# Substitutions in a nanobody designed against ketosteroid isomerase

The target was ketosteroid isomerase from Anaerolineales.

Target sequence: MSREQIEQTVSDYFAAIRSMDGQAFVAVFAADAVSHDPVGAPPVSGYDDLRKFFKGMESTFSQLIMTETAVYINKNEAAVHWQAEGTGQNGKTTVFSGINLFTCNDEGKISSLRAYWDPRAMLAQLKG

Starting nanobody, numbered sequentially along the chain: EVQLVESGGGLVQAGGSLRLSCVASGIDVGIDTMAWYRQPPGNERDWVATIGVFYKAYADSVKGRFTVSRDNAKNTLYLQMNSLEPEDTATYYCWDEHTKIWGQGTLVTVSS

Predicted starting complex, target first:
Amino acid sequence: MSREQIEQTVSDYFAAIRSMDGQAFVAVFAADAVSHDPVGAPPVSGYDDLRKFFKGMESTFSQLIMTETAVYINKNEAAVHWQAEGTGQNGKTTVFSGINLFTCNDEGKISSLRAYWDPRAMLAQLKG
Amino acid sequence: EVQLVESGGGLVQAGGSLRLSCVASGIDVGIDTMAWYRQPPGNERDWVATIGVFYKAYADSVKGRFTVSRDNAKNTLYLQMNSLEPEDTATYYCWDEHTKIWGQGTLVTVSS
């Protein structure tokens, strides 16, 4: 597995969210992937649960611009700081940030995701 | 003051359905991660379902039969329970992750 494969996978993950493309989002994950998003929430595993997770994003945001602002890669792991600008379905905006830790398998698919961010604080901005 | 009040429990025949409600005050059901737990008679409290920002999750024993949902306008969490089995007999509690507050529970009895 090459560094370039991991870079592409990380880029594809954020691009899928920016384009609100659920098929592209699920496609970057391995079939046995486990996503902790955020850490502390029940983990999401399997393609059906990943699709449901993405539908939750679609129902919350009319637009979600997530940008990887720093990317660090060692071996098959990436640590990524990101910033997000979201527009809720009510037209209100939220700005939030976090860190994602990605582990990729030999095919370059995400096998583990651990995200560190505060959903409660994010949602409070959308409500008012 | 945070308060969670469950209702909708009762006696139901196996194969039947019930919908539980958890009316919240002092928190916002639309913001918090919330869960349903159950405590069968003489047993420990077991996780049933969680509703978070972008997901719902279920214990294997209830997957496909139970659905967690919320109505933000009524500040209420729901648990729709279908195809009930005697093993689902328990006191059901709602729980708020942020405050760690439990409701007082509602008893569900499933008779064979």

All structures and effects on binding were computed, and none was tested experimentally.

## Mutant 1: p.Asp32Leu + p.Phe54Thr

In the starting nanobody, the initial baseline, Asp32 of CDR1 formed a salt bridge with target Arg120. Phe54 of CDR2 lay against target Phe53, Gly56, Met57, Thr60, Phe61 and Trp117. Replacing both was computed to be strongly unfavorable, and no reliable complex emerged. Leucine cannot pair with a charge and threonine offers little nonpolar surface, so either loss could have been responsible.

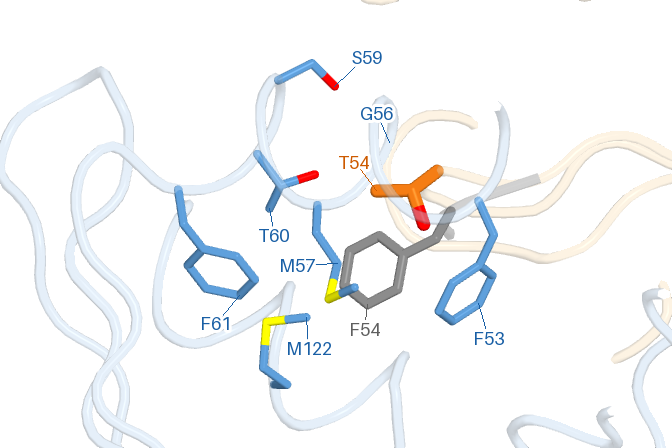
Position 54 with p.Phe54Thr, overlaid on the baseline pose near target Phe53, Met57 and Phe61 (old side chain gray, new orange, target residues blue). Only one of the repeated predictions is pictured each time, with dashes for its possible hydrogen bonds; the discussion ignores those that don't recur across predictions.

## Mutant 2: p.Val53Ala + p.Glu97Asp

Binder Val53 (CDR2) contacted target Pro119 and Leu123, while Glu97 (CDR3) only grazed target Gly40. Shortening both side chains came out far ahead in the prediction, and this mutant became the baseline.

Ala53 retained only Leu123, and Asp97 had no consistent partner. In the new baseline, binder Phe54 also reached target Met122, and His98 hydrogen-bonded to target Arg120. A smaller residue at 53 may have let the loop settle against the target helix, but the two substitutions were not separated.

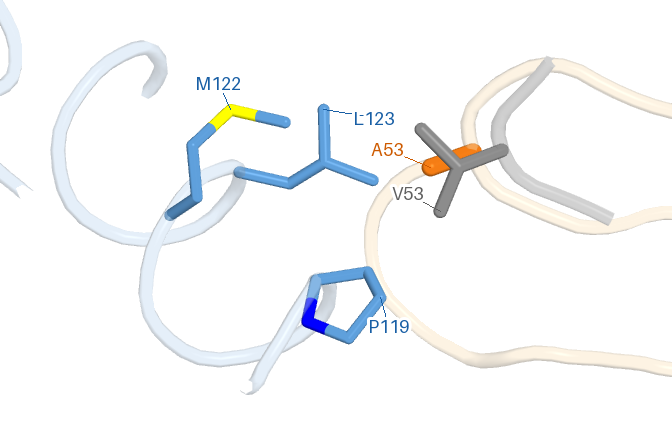
The p.Val53Ala substitution beside target Pro119, Met122 and Leu123.

## Mutant 3: p.His98Tyr + p.Lys100Glu

In CDR3, His98 rested against target Arg120 and hydrogen-bonded to it, whereas Lys100 made no lasting contact. The predicted effect was neutral, so the baseline was kept. Tyr98 preserved the packing without the hydrogen bond, and Glu100 also lacked a partner. That bond therefore appeared dispensable when another ring took the place of histidine.

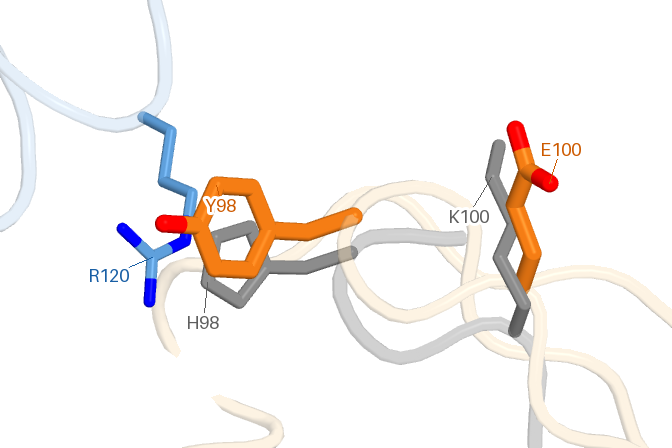
The p.His98Tyr and p.Lys100Glu substitutions, shown with target Arg120.

## Mutant 4: p.Ile31Trp + p.Tyr55Trp

Binder Ile31 (CDR1) sat against Arg120, Leu123, Ala124 and Lys127 on a target helix, and Tyr55 (CDR2) covered target loop residues Ala41 and Pro42. The double tryptophan mutant fell far behind in the prediction and could not be placed with confidence. The bulky indole may have been too large for one or both sites.

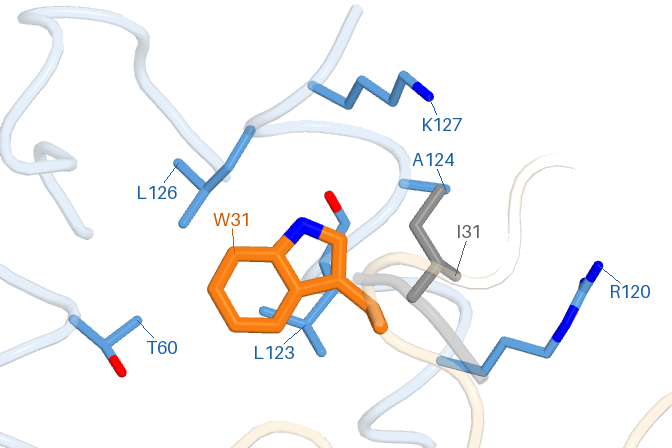
The p.Ile31Trp substitution, overlaid on the baseline pose near target Arg120, Leu123, Ala124 and Lys127.

## Mutant 5: p.Ile31Lys + p.Phe54Leu + p.Tyr55Thr

This mutant altered binder Ile31 on the target's Arg120 helix, Phe54 in the nonpolar patch around target Met57, and Tyr55 over target Ala41 and Pro42. The predicted effect was strongly negative, and the binding mode was unresolved. Lys31 would have brought positive charge near target Arg120 and Lys127, while both CDR2 side chains shrank. Their individual contributions remained unknown.

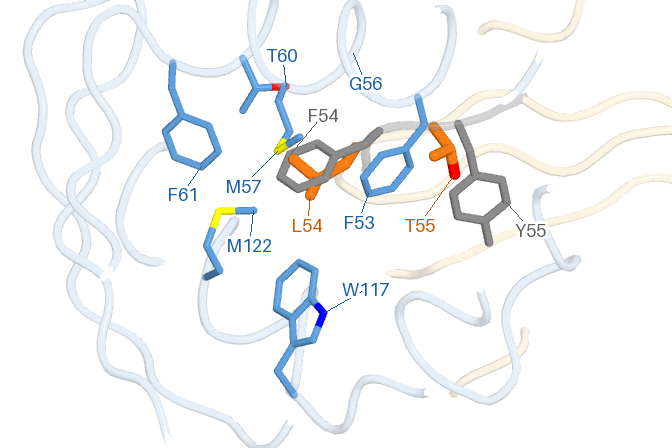
The p.Phe54Leu and p.Tyr55Thr substitutions, with target Phe53, Met57, Phe61 and Trp117.

## Mutant 6: p.Asp32Asn + p.Phe54Trp

Binder Asp32 supplied the salt bridge to target Arg120, and Phe54 occupied the nonpolar patch. The pair of substitutions was computed to be highly unfavorable. Neutral Asn32 only brushed Arg120, while Trp54 kept the patch contacts apart from target Thr60. Loss of the charge pair was a plausible cause, though the larger ring may also have contributed.

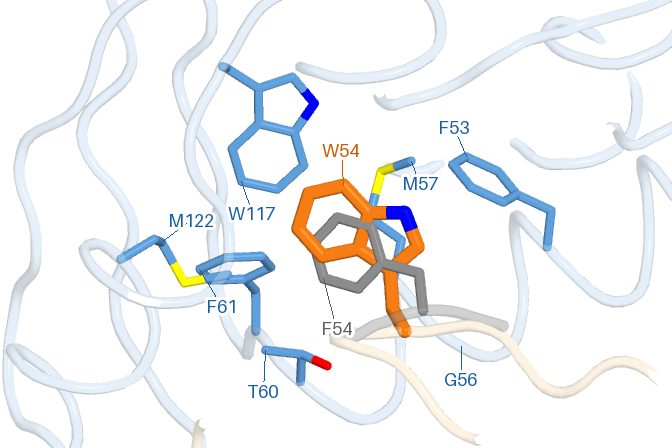
The p.Phe54Trp substitution among target Phe53, Met57, Thr60 and Trp117.

## Mutant 7: p.Asp32Glu + p.Phe54Asp

Here the binder's partner for target Arg120 was lengthened, and the ring lying against target Met57 and Phe61 became an acid. The mutant came out far behind in the prediction, without a dependable pose. Glu32 retained its charge, but Asp54 would have placed a carboxylate against a largely nonpolar surface, probably at a high cost in desolvation.

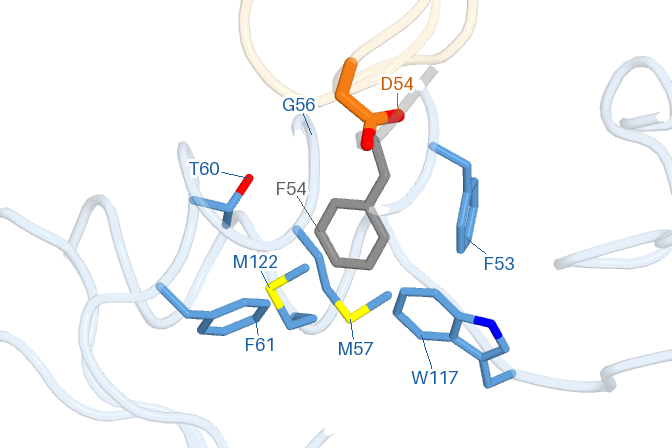
The p.Phe54Asp substitution, with target Phe53, Met57, Phe61 and Met122.

## Mutant 8: p.Asp28Leu + p.Ala53Asn + p.Phe54Tyr

Binder Asp28 (CDR1) had no stable contact in this baseline, Ala53 touched target Leu123, and Phe54 sat in the adjoining patch. A large negative effect was predicted, and the model gave no trustworthy placement. Both CDR2 substitutions added bulk and polar groups beside nonpolar target residues, which may have prevented a close fit.

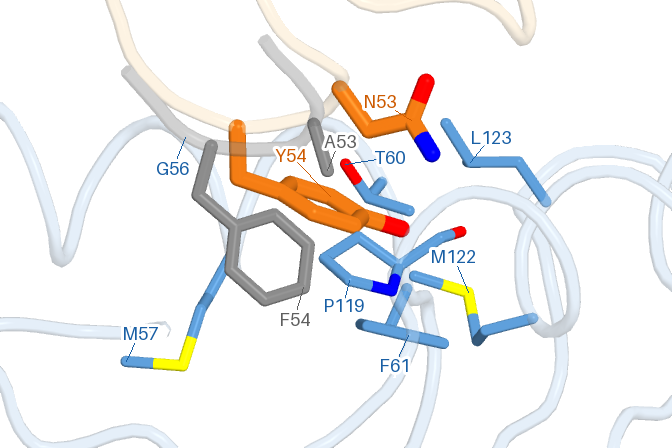
The p.Phe54Tyr and p.Ala53Asn substitutions, overlaid on the baseline pose near target Met57, Phe61, Pro119 and Leu123.

## Mutant 9: p.Gly30Asn + p.Asp32Ser

In CDR1, Gly30 lightly touched target Leu123, and Asp32 paired with target Arg120. The computed effect was strongly unfavorable. Asn30 remained marginal, Ser32 formed a hydrogen bond to Arg120, and binder Tyr55 gained contact with target Phe53. A neutral hydrogen bond was probably a poor replacement for the salt bridge, although losing glycine could also have constrained the loop.

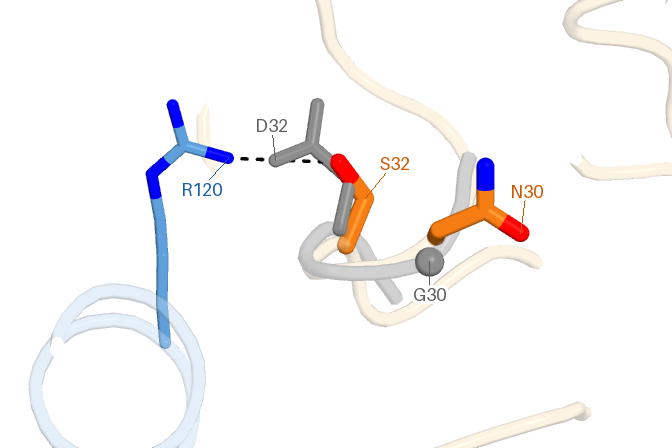
The p.Asp32Ser and p.Gly30Asn substitutions, shown with target Arg120.

## Mutant 10: p.Phe54Trp + p.His98Tyr

Binder Phe54 contacted the patch around target Met57 and Trp117, and His98 bonded to target Arg120. This combination came out behind in the prediction. Trp54 retained the same neighbors, Tyr98 lost the hydrogen bond, and binder Lys63 gained a salt bridge with target Asp49. Because Tyr98 had been tolerated in mutant 3, tryptophan was the likelier liability, although its contacts did not show why.

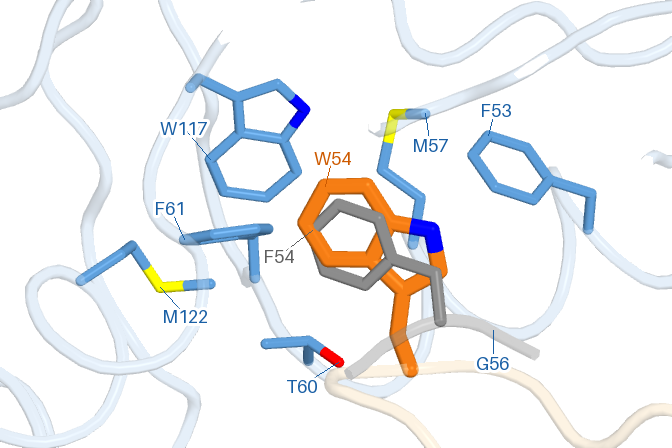
The p.Phe54Trp substitution, with target Phe53, Met57, Phe61 and Trp117.

## Mutant 11: p.Ile31Val + p.Phe54Trp

Binder Ile31, against target Leu123 and Ala124, was shortened, while Phe54 in the nonpolar patch was enlarged. The predicted effect was negative and large. Both new residues touched the same target residues as before, so the contacts did not explain the result. Touching the same neighbors apparently did not guarantee an equally good fit.

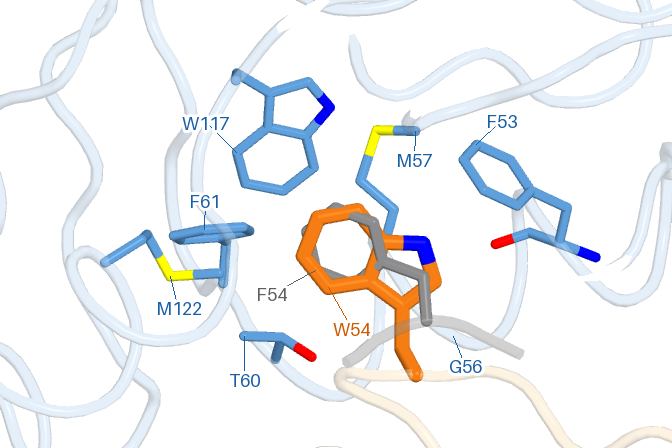
The p.Phe54Trp substitution beside target Gly56, Met57, Thr60 and Met122.

## Mutant 12: p.Ala53Lys + p.Phe54Tyr

Binder Ala53 lay against target Leu123, and Phe54 against target Phe61, Trp117 and their neighbors. Changing both was computed to be very unfavorable, and the pose was uncertain. As in mutant 8, a longer polar residue at 53 accompanied a hydroxyl at 54, and either could have been difficult to bury.

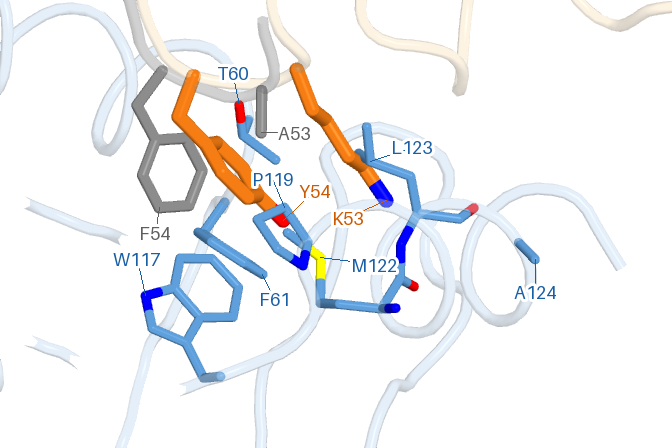
The p.Phe54Tyr and p.Ala53Lys substitutions, overlaid on the baseline pose near target Phe61, Trp117, Pro119 and Leu123.

## Mutant 13: p.Asp32Tyr + p.Ala53Val

This mutant replaced the binder's acidic partner for target Arg120 and restored the original valine beside target Leu123. It finished far behind the baseline in the prediction. Tyr32 lay against Arg120 without a charge pair, and Val53 regained target Pro119. Binder Tyr55 acquired contacts with target Asp49 and Lys52, including a hydrogen bond to Asp49. These gains apparently did not offset the lost salt bridge, the added bulk at 53, or both.

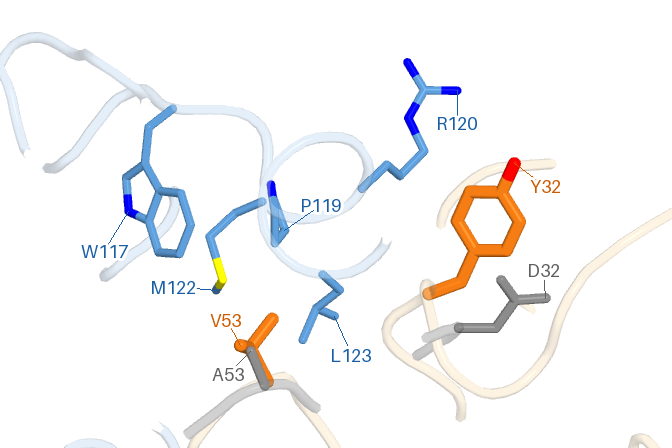
The p.Ala53Val and p.Asp32Tyr substitutions, with target Pro119, Arg120 and Leu123.

## Mutant 14: p.Gly30Asp + p.Tyr55Phe

Binder Gly30 skimmed target Leu123, and Tyr55 rested on target Ala41 and Pro42. The predicted effect was strongly negative. Asp30 formed a salt bridge with target Lys127 and Phe55 kept both loop contacts, but the nanobody shifted on the target. The new charge pair may have come at the expense of fit elsewhere, and a role for the missing hydroxyl could not be excluded.

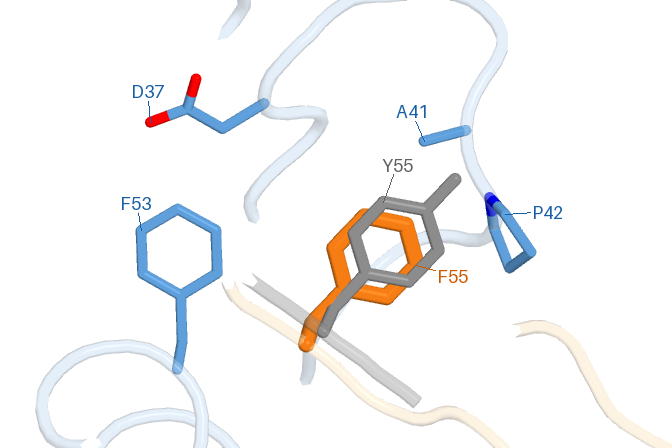
The p.Tyr55Phe substitution near target Asp37, Ala41, Pro42 and Phe53.

## Mutant 15: p.Phe54Leu + p.Tyr55Arg

Binder Phe54 spanned the patch from target Phe53 to Met122, and Tyr55 contacted target Ala41 and Pro42. The pair was computed to be favorable and was carried into the new baseline.

Leu54 gave up target Phe61 and Met122 but kept the rest of the patch. Arg55 hydrogen-bonded to the backbone of target Pro42 and Pro43 and lay along target Val44 and Phe53. Its long side chain and hydrogen-bond donors may have compensated for the smaller residue at 54. Leu54 had also been present in mutant 5, so its effect seemed to depend on the accompanying substitutions.

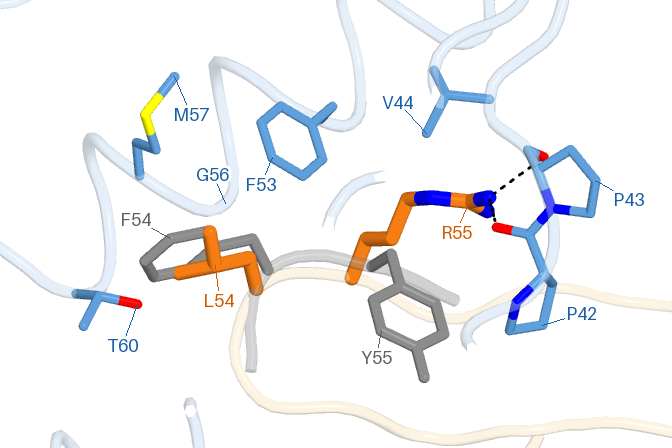
The p.Phe54Leu and p.Tyr55Arg substitutions, with target Pro42, Pro43, Val44, Phe53 and Met57.

## Mutant 16: p.Gly52Thr + p.Leu54Phe + p.Arg55Tyr

Binder Gly52 (CDR2) had no persistent contact, Leu54 covered part of the patch, and Arg55 bonded to the target loop backbone. This mutant came out ahead in the prediction and replaced the baseline.

Phe54 recovered target Phe61 and Met122. Tyr55 now lay against target Val44, Asp49 and Phe53, with a hydrogen bond to Asp49. Thr52 only brushed target Ala41 and Pro42, yet it was the sole difference from mutant 2, which isolated it as the source of the gain over that design. Threonine may have acted by shaping CDR2 and redirecting Tyr55.

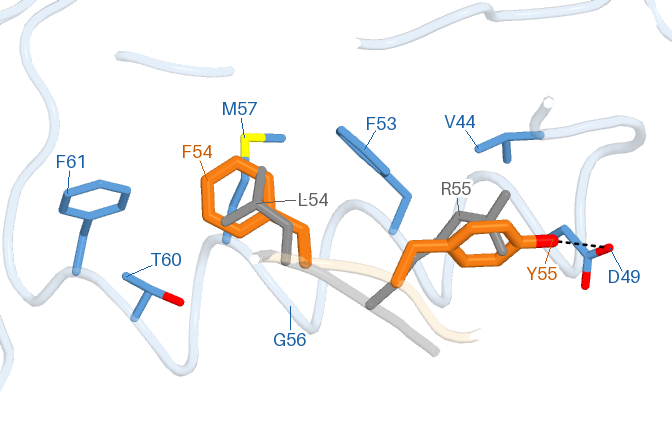
The p.Leu54Phe and p.Arg55Tyr substitutions, with target Val44, Asp49, Phe53 and Phe61.

## Mutant 17: p.Asp28Tyr + p.Ala53Leu + p.Phe54Leu

Binder Asp28 grazed target Lys127, Ala53 touched target Leu123, and Phe54 occupied the patch. The three substitutions were computed to be strongly unfavorable, and no convincing complex was obtained. Leu53 may have crowded the target helix, while Leu54 lacked the Arg55 that had accompanied it in mutant 15. The contribution of Tyr28 was unresolved.

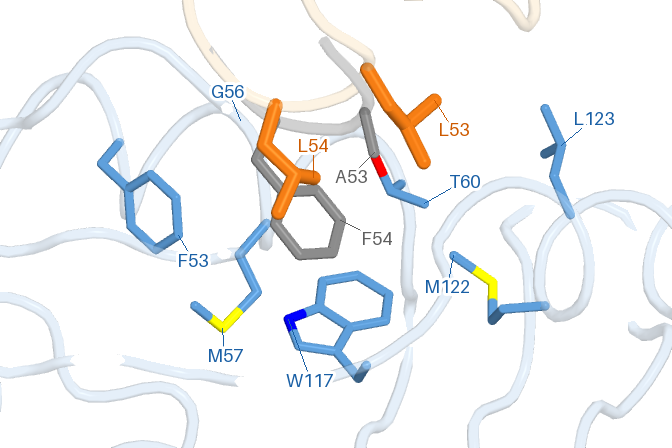
The p.Phe54Leu and p.Ala53Leu substitutions, with target Phe53, Met57, Trp117 and Leu123.

## Mutant 18: p.Ile31Tyr + p.Asp32Ser + p.Thr50Ile

Binder Ile31 contacted target Arg120, Leu123 and Ala124, Asp32 paired with Arg120, and Thr50 (CDR2) rested on target Pro42. The prediction placed this mutant far behind, with no reliable orientation. It lost the salt bridge and enlarged the other two contact residues, any of which could have disrupted the fit.

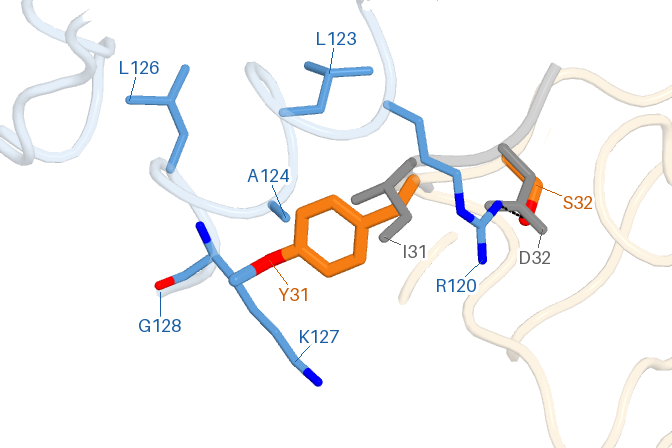
The p.Ile31Tyr and p.Asp32Ser substitutions near target Arg120, Leu123, Ala124 and Lys127.

## Resulting design and target preferences

Mutant 16 was the best design overall. It differed from the starting nanobody by p.Gly52Thr + p.Val53Ala + p.Glu97Asp and came out far ahead of it in the prediction, with a confidently modeled interface.

Final sequence: EVQLVESGGGLVQAGGSLRLSCVASGIDVGIDTMAWYRQPPGNERDWVATITAFYKAYADSVKGRFTVSRDNAKNTLYLQMNSLEPEDTATYYCWDDHTKIWGQGTLVTVSS

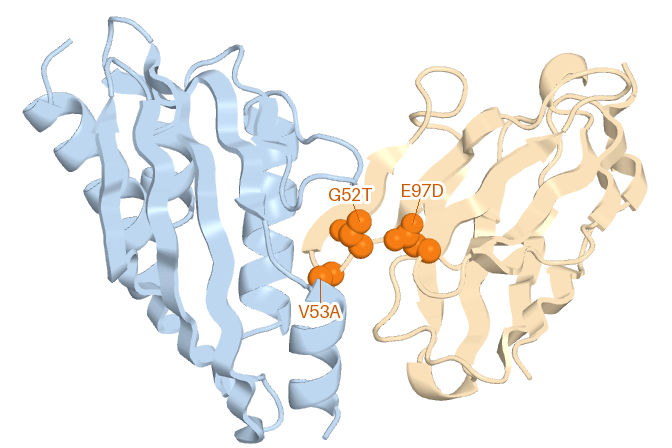
The final complex, with the target in pale blue, the nanobody in pale orange and side chains differing from the start as orange spheres.

On the target's Arg120 helix, the predictions favored binder Ile31 for nonpolar packing and Asp32 for the salt bridge. Every mutant that altered either fell far behind, although neither was changed alone. Binder position 98 accepted histidine or tyrosine against Arg120.

In CDR2, the predictions favored threonine at 52, a small residue at 53 beside target Leu123, and phenylalanine at 54 against the patch formed by target Phe53, Gly56, Met57, Thr60, Phe61, Trp117 and Met122. Leucine at 54 was favorable only alongside Arg55. Position 55 suited a large side chain able to both pack and donate a hydrogen bond, either tyrosine to target Asp49 or arginine to the target loop backbone. Binder Trp47, Thr50 and Ala57 completed the interface around target Pro42.

The predictions argued against combinations that removed the charge at binder position 32, enlarged position 53, or placed tryptophan, tyrosine or a polar side chain at 54. New salt bridges at the edge of the interface did not rescue the mutants that gained them.